Reading a nanobody interface on an HNH domain-containing protein

A tyrosine projects from a helix of the target, an HNH domain-containing protein from a marine sediment metagenome, offering a broad aromatic face among aliphatic and charged neighbours. A nanobody was mutated step by step against this site. All structures and all rises or falls in binding were computed, and none was checked by experiment.

Target sequence, possibly a single domain: MKIKIDPLDKLVAKYIKLRDKWCQRCSGTSGLQTAHFHSRRKRSVRYDEDNLCLLCFGCHSYLDGNPLEKVEFFKQRLGDRFDFLVARANRPAKPDKSAIALYLKERIKEME

Starting nanobody: EVQLVESGGGLVQAGGSLRLSCVASGIILSESTNAWYRQPPGNERDWVATIRNDKTHYADSVKGRFTVSRDNAKNTLYLQMNSLEPEDTATYYCWDQSSHIWGQGTLVTVSS

The two are predicted to dock like this:
Amino acid sequence: MKIKIDPLDKLVAKYIKLRDKWCQRCSGTSGLQTAHFHSRRKRSVRYDEDNLCLLCFGCHSYLDGNPLEKVEFFKQRLGDRFDFLVARANRPAKPDKSAIALYLKERIKEME
Amino acid sequence: EVQLVESGGGLVQAGGSLRLSCVASGIILSESTNAWYRQPPGNERDWVATIRNDKTHYADSVKGRFTVSRDNAKNTLYLQMNSLEPEDTATYYCWDQSSHIWGQGTLVTVSS
């Protein structure tokens, strides 16, 4: 089953691009994509800032093909927050999209 | 059952201060992102402040006047509101990202 990209996915991607600026694995600036640690199927963390980072195409593809290295990458990046992210992902919850959008729009405005 | 209960609202003169509290049960606030939102009478809900770990963020309209904090031992989120203005009149809501649950709100009325 394919997951449709919704307007809030696009909004959080814009925020992550402003936050991270370049590939978080190799520091490259070309072919940048927003990468998820937990897939969009994990609704409780779909729009969660800690679940997302900016990666170039090469690094994104590499980590998706190497799950153990992907885990280690996100553990190192998040530190103590990694276990908190896992806990949030395992809690079933329906995201409040309007609350998240209000926050992200204000944060984006501040960063632009 | 997850529950967020706000308190501390009331009537206050312009220039005054209030401290809002949000006590959480059924979740651990420190594992999540927590936020305050407000809904002025007859208007849409607006984002006010967010805390995640040690990092805080504020809407432009409240920067320098409001402080969000969290007491992890009491599982309680706070909003210290100083230099209150009539435009701060609203129902203030506590929100938790991991559960996507809102509190019932506490009314703040600022008289001139």

Numbering runs sequentially along each chain, without an antibody scheme. At the start, nanobody framework residues Y37 and W47 lay against the helix bearing that tyrosine, target Y103. CDR1 reached target F84, CDR2 met the acidic pair E49 and D50, and CDR3 followed the target from A93 to I100. Each step was made from, and compared with, the parent sequence, meaning the best design so far.

The first step, T33W in CDR1, raised predicted affinity greatly. Threonine had made no lasting contact, whereas tryptophan lay against target E49 and Y103. Binder W95 also reached target D96, while binder H100 lost its hydrogen bond to the backbone of target S44. The large ring probably filled space that threonine left empty. T33W was carried forward.

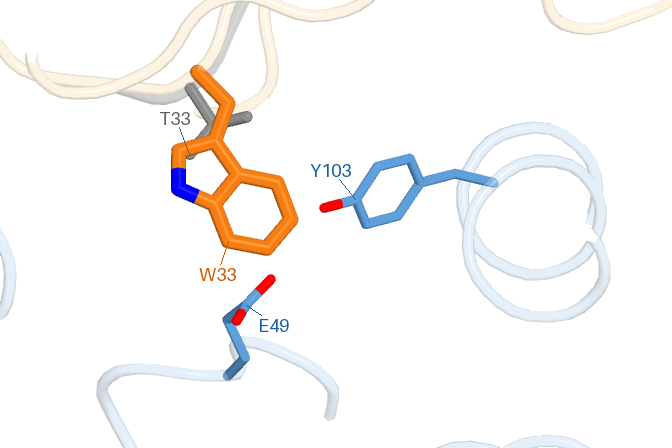
T33W beside target E49 and Y103, with the old side chain gray, the new one orange and target residues blue. The close-ups each come from a single predicted structure, whose polar contacts are dashed; some don't hold up in repeat predictions, and the text doesn't count them.

H57Y in CDR2 had a positive predicted effect. Both rings rested against target R107, so the contacts do not explain the gain, though tyrosine may offer a better face for arginine's flat, charged group. Y57 joined the parent sequence.

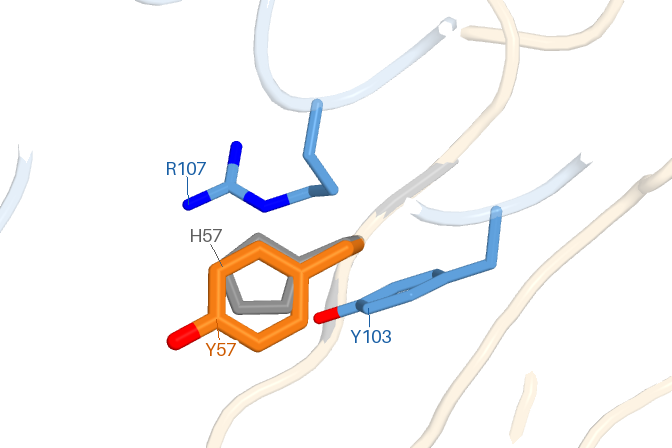
H57Y with target Y103 and R107.

With H100R in CDR3, predicted affinity fell sharply. Histidine had nestled against target K94 and P95 and hydrogen-bonded to the D96 backbone. The variant could not be placed reliably; perhaps a long, positive side chain suited this loop and its lysine poorly. H100 stayed.

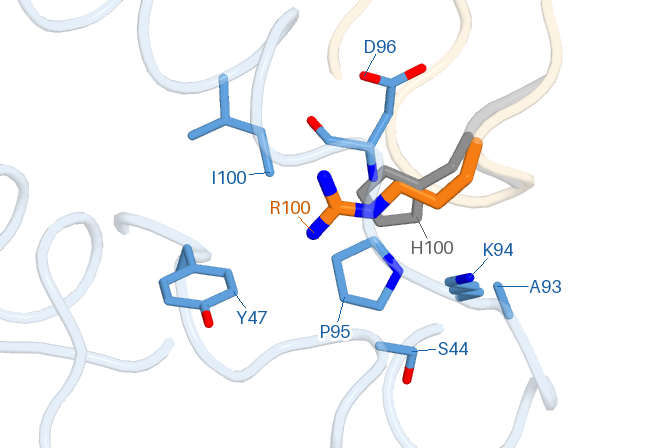
H100R overlaid on the parent pose, near target K94, P95 and D96.

N53D in CDR2 left predicted affinity about level. Aspartate kept asparagine's contact with target R81 and added a salt bridge to it. The cost of stripping water from the charges may have cancelled their attraction. The mutation was not adopted.

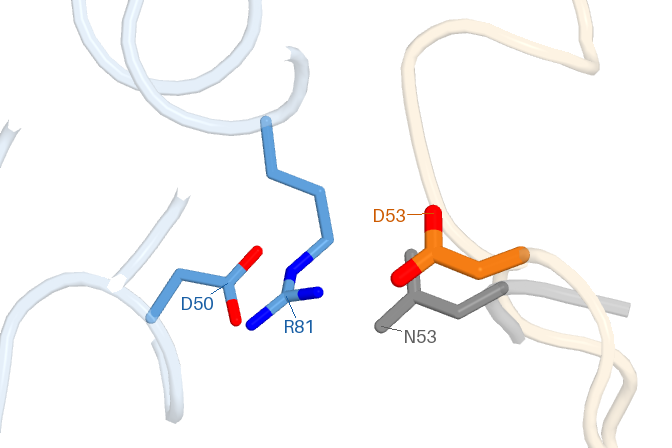
N53D with target D50 and R81.

The predicted effect of E31Q in CDR1 was neutral. Either residue leaned on target F84 and hydrogen-bonded through its own backbone to target R88, and neither interaction requires a negative charge. E31 remained.

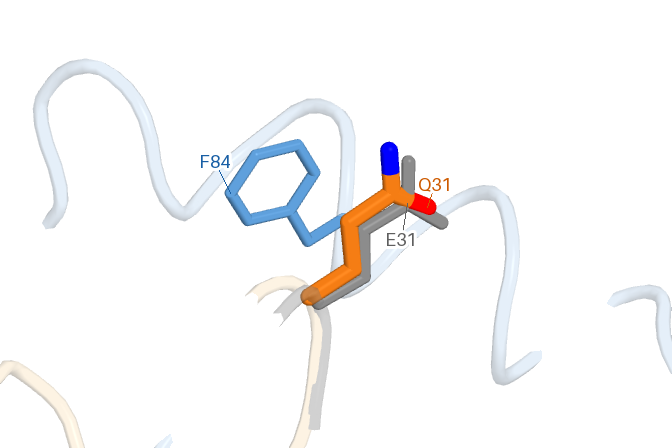
E31Q beside target F84.

Pairing Y57R in CDR2 with Q97V in CDR3 had a strongly negative predicted effect. The pair removed the ring against target R107 and the amide bonded to target D48, and no dependable binding arrangement emerged. Charge repulsion, the lost hydrogen bond or both could have been responsible. Both mutations were discarded.

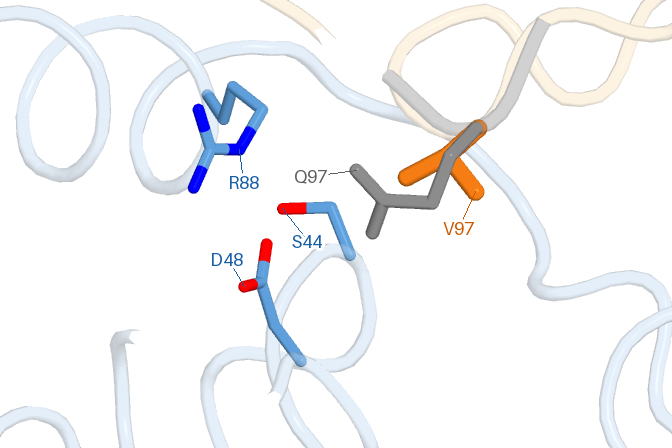
Q97V overlaid on the parent pose, with target S44, D48 and R88.

The next step combined R52Y in CDR2 with H100N in CDR3, and predicted affinity rose. Arginine had formed salt bridges with target E49 and D50 but sat near the target's positive R19 and R81. Tyrosine fitted against target D48, E49, D50 and R88, hydrogen-bonding to D48, R88 and both the side chain and backbone of D50. A neutral hydroxyl that can donate and accept hydrogen bonds plausibly suits such mixed charges.

Asparagine at position 100, meanwhile, bonded to the backbone of target K94 and touched D96. Binder W33 gained contact with target I100, binder Y57 reached target Y103, and binder N53 bonded to target D50. Binder Q97 lost its bond to target D48, and binder W102 its packing against target D96. Both mutations entered the parent sequence, and neither can be credited alone.

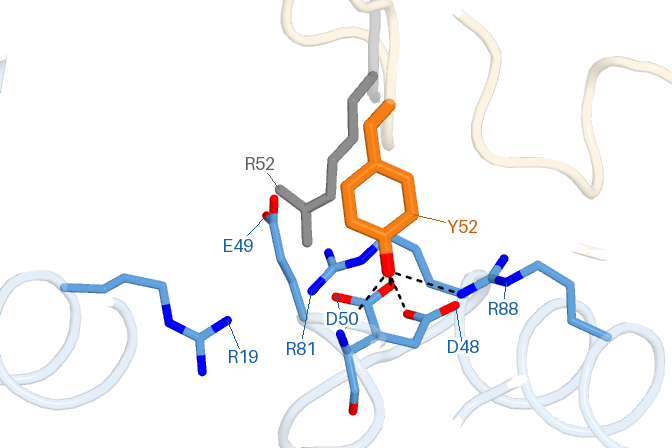
R52Y among target R19, D48, E49, D50, R81 and R88.

S30I in CDR1 together with N53R in CDR2 sent predicted affinity steeply down. Serine had only grazed target F84, while asparagine had bonded to target D50 and rested on R81. The variant's placement was uncertain. An arginine beside target R81 might be repelled, but isoleucine's part was not isolated. Neither was kept.

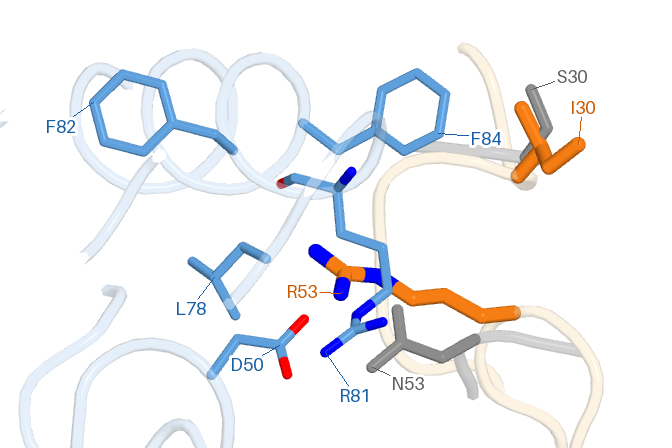
N53R and S30I overlaid on the parent pose, near target D50, R81 and F84.

S30P and W33Y, both in CDR1, made little difference to predicted affinity. Proline, like serine, skimmed target F84. Tryptophan had by now been touching target D48, I100 and Y103; tyrosine kept only D48, adding a hydrogen bond to it. Binder Y52 gained target R81 but lost its E49 contact and its bonds to D48 and the D50 backbone. The exchanges apparently balanced, and the parent sequence stood.

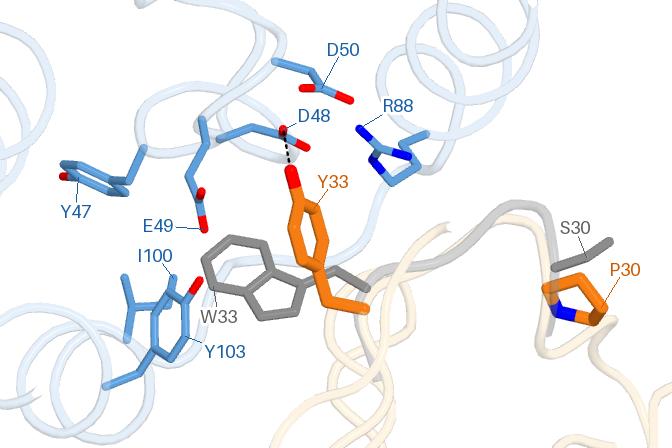
W33Y and S30P, with target residues including D48, I100 and Y103.

For Y57K in CDR2, the predicted effect was large and negative. Lysine preserved the contacts with target Y103 and R107, and even added hydrogen bonds to target Y15 and Y103 and a salt bridge to E49. However, it put a positive charge beside R107. That repulsion and the loss of the ring probably outweighed the new bonds, consistent with the earlier step containing Y57R. Y57 was retained.

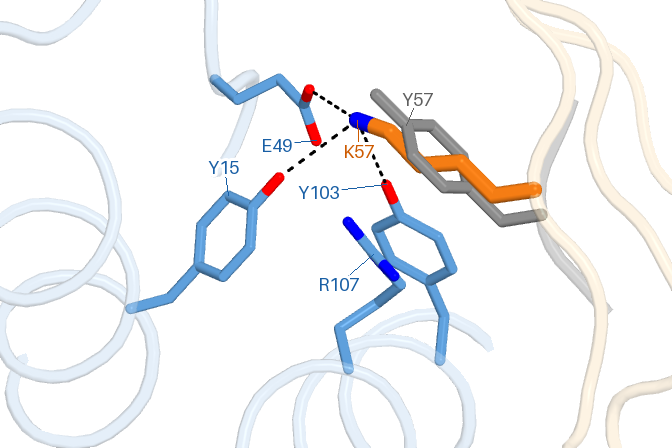
Y57K with target Y15, E49, Y103 and R107.

Predicted affinity held roughly steady with E31W in CDR1. Tryptophan kept the contact with target F84 and the backbone bond to R88, and reached A87, but gave up a salt bridge that glutamate now made with target R91. As with E31Q, the charge seemed dispensable. The mutation was set aside.

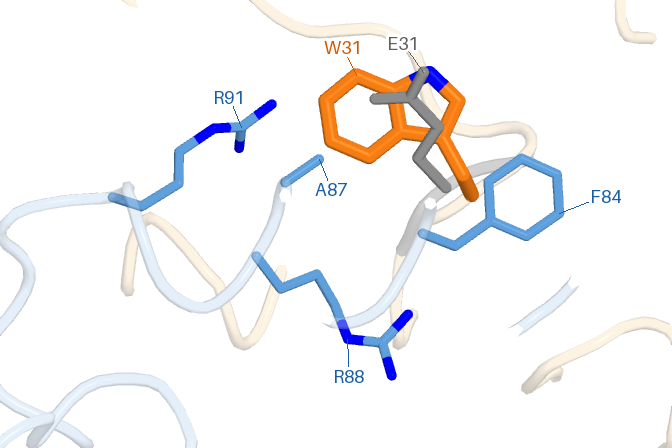
E31W with target F84, A87, R88 and R91.

T50Y in CDR2 brought a large fall in predicted affinity. Tyrosine touched target Y103, as threonine had, and added a hydrogen bond to it. Yet binder Y57 lost Y103, and binder Y52 lost its bond to the backbone of target D50. The extra bulk may have displaced well-seated neighbours. T50 stayed.

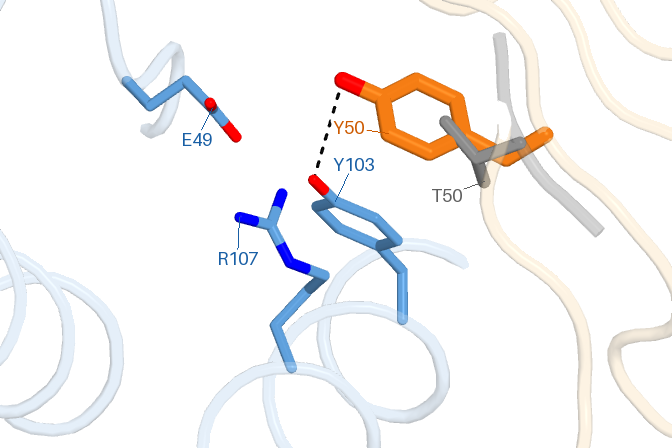
T50Y with target E49, Y103 and R107.

When S30D in CDR1 accompanied N53D in CDR2, predicted affinity fell far. In the parent sequence, these positions brushed target F84 and engaged target D50 and R81, respectively; the variant yielded no trustworthy model. N53D had been neutral earlier, but that was before binder Y52 arrived and N53 bonded to target D50, so S30D cannot simply take the blame. Both were dropped.

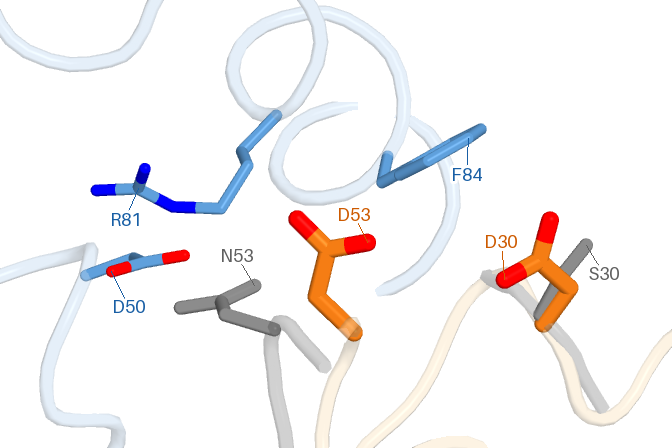
N53D and S30D overlaid on the parent pose, with target D50, R81 and F84.

S99D in CDR3 had a strongly negative predicted effect. Serine had made only glancing contact with target A93, and the variant had no well-defined placement, so the contacts leave this result unexplained. S99 remained.

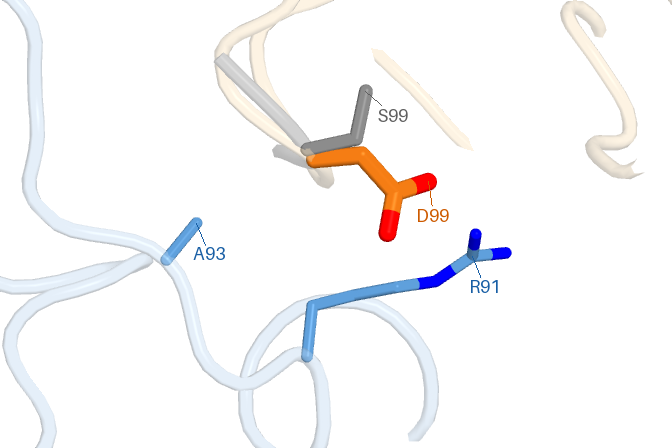
S99D overlaid on the parent pose, near target R91 and A93.

After G26D in CDR1, predicted affinity dropped sharply. Glycine had scarcely reached target R91, and the new complex could not be modelled with certainty. Glycine permits backbone angles that other residues resist, so the loop's shape may have suffered. G26 was kept.

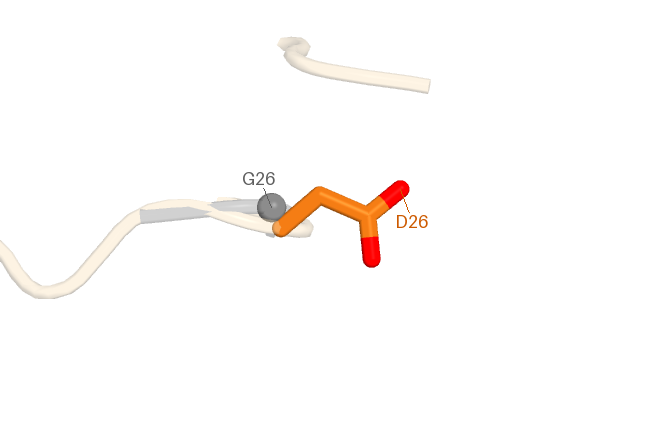
G26D overlaid on the parent pose, with no target residue near enough to draw.

The predicted effect of S98E in CDR3 was heavily negative. Serine had sat against target R88 and R91. Glutamate might seem a natural partner for arginines, but the variant settled into no reliable arrangement, possibly because the longer side chain lacked room. It was rejected.

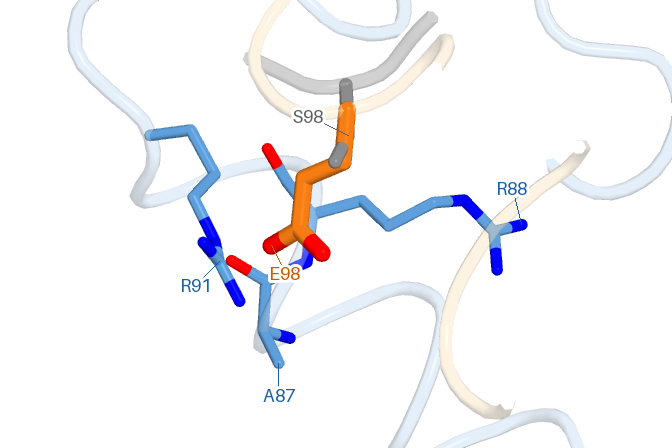
S98E overlaid on the parent pose, with target A87, R88 and R91.

Combining E31A in CDR1 with W95F in CDR3 lowered predicted affinity greatly. Alanine still touched target F84 but lost the links to R88 and R91. Phenylalanine kept target D96 and A99 but no longer reached I100. Binder W33 also lost target D48 and I100, and binder Y52 its bond to the target D50 backbone, although binder N100 gained one to the target D96 backbone. Tolerance of other mutations at position 31 casts suspicion on W95F, but neither change was tested alone. Neither was adopted.

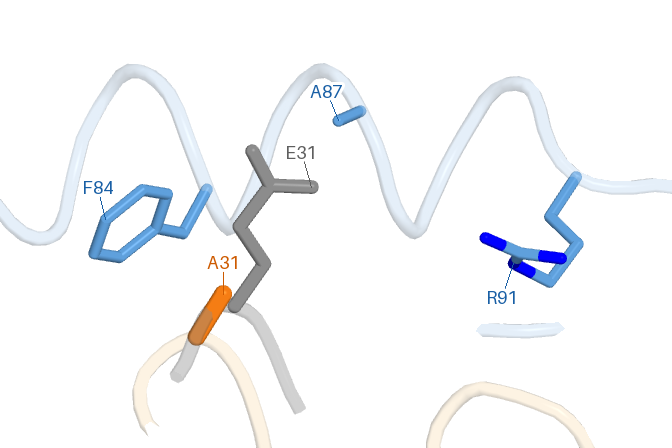
E31A with target F84, A87 and R91.

With N100G in CDR3, predicted affinity fell. Glycine gave up asparagine's bond to the target K94 backbone and its contact with D96, merely brushing K94. Binder W102 regained its packing against target D96, apparently without making up the loss. N100 stayed.

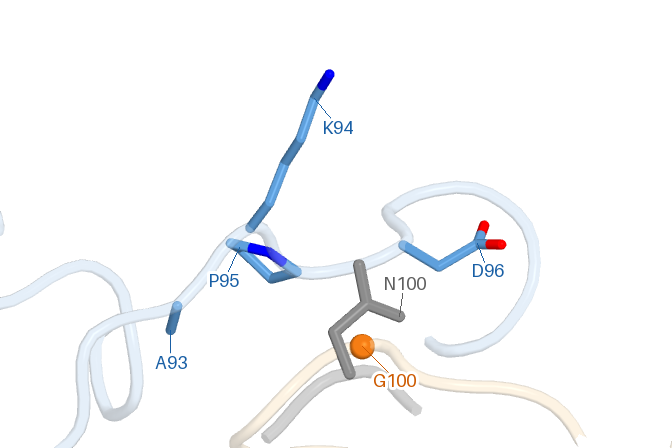
N100G with target A93, K94, P95 and D96.

The best design overall carried T33W, R52Y, H57Y and H100N. Its predicted affinity was far above that of the starting nanobody, and its interface was modelled with confidence.

Final nanobody: EVQLVESGGGLVQAGGSLRLSCVASGIILSESWNAWYRQPPGNERDWVATIYNDKTYYADSVKGRFTVSRDNAKNTLYLQMNSLEPEDTATYYCWDQSSNIWGQGTLVTVSS

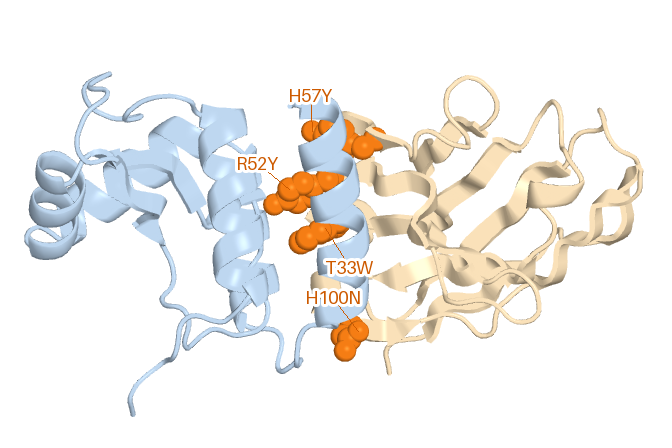
The final complex, with the target pale blue, the binder pale orange and the mutated side chains as orange spheres.

The predictions favor a binder that covers the target's A99 to R107 stretch with aromatic side chains. That means a large ring at binder position 33 (tryptophan, though tyrosine held level alongside S30P) and tyrosine at 57, supported by the original Y37, W47, W95 and W102. They also favor the neutral hydrogen-bonding pair of binder Y52, among target D48, D50 and R88, and binder N100, against the target's K94 to D96 loop. Binder position 31 accepted glutamate, glutamine or tryptophan.

On the binder, the predictions argue against positive charge at 57, arginine or glycine at 100, a bulky ring at 50, and acidic replacements for the small residues at 26, 98 and 99. Paired mutations also advise caution with charge at 53 and a smaller ring at 95. An added salt bridge or hydrogen bond was no guarantee of higher predicted affinity, so each is best weighed against nearby charges and the contacts it displaces.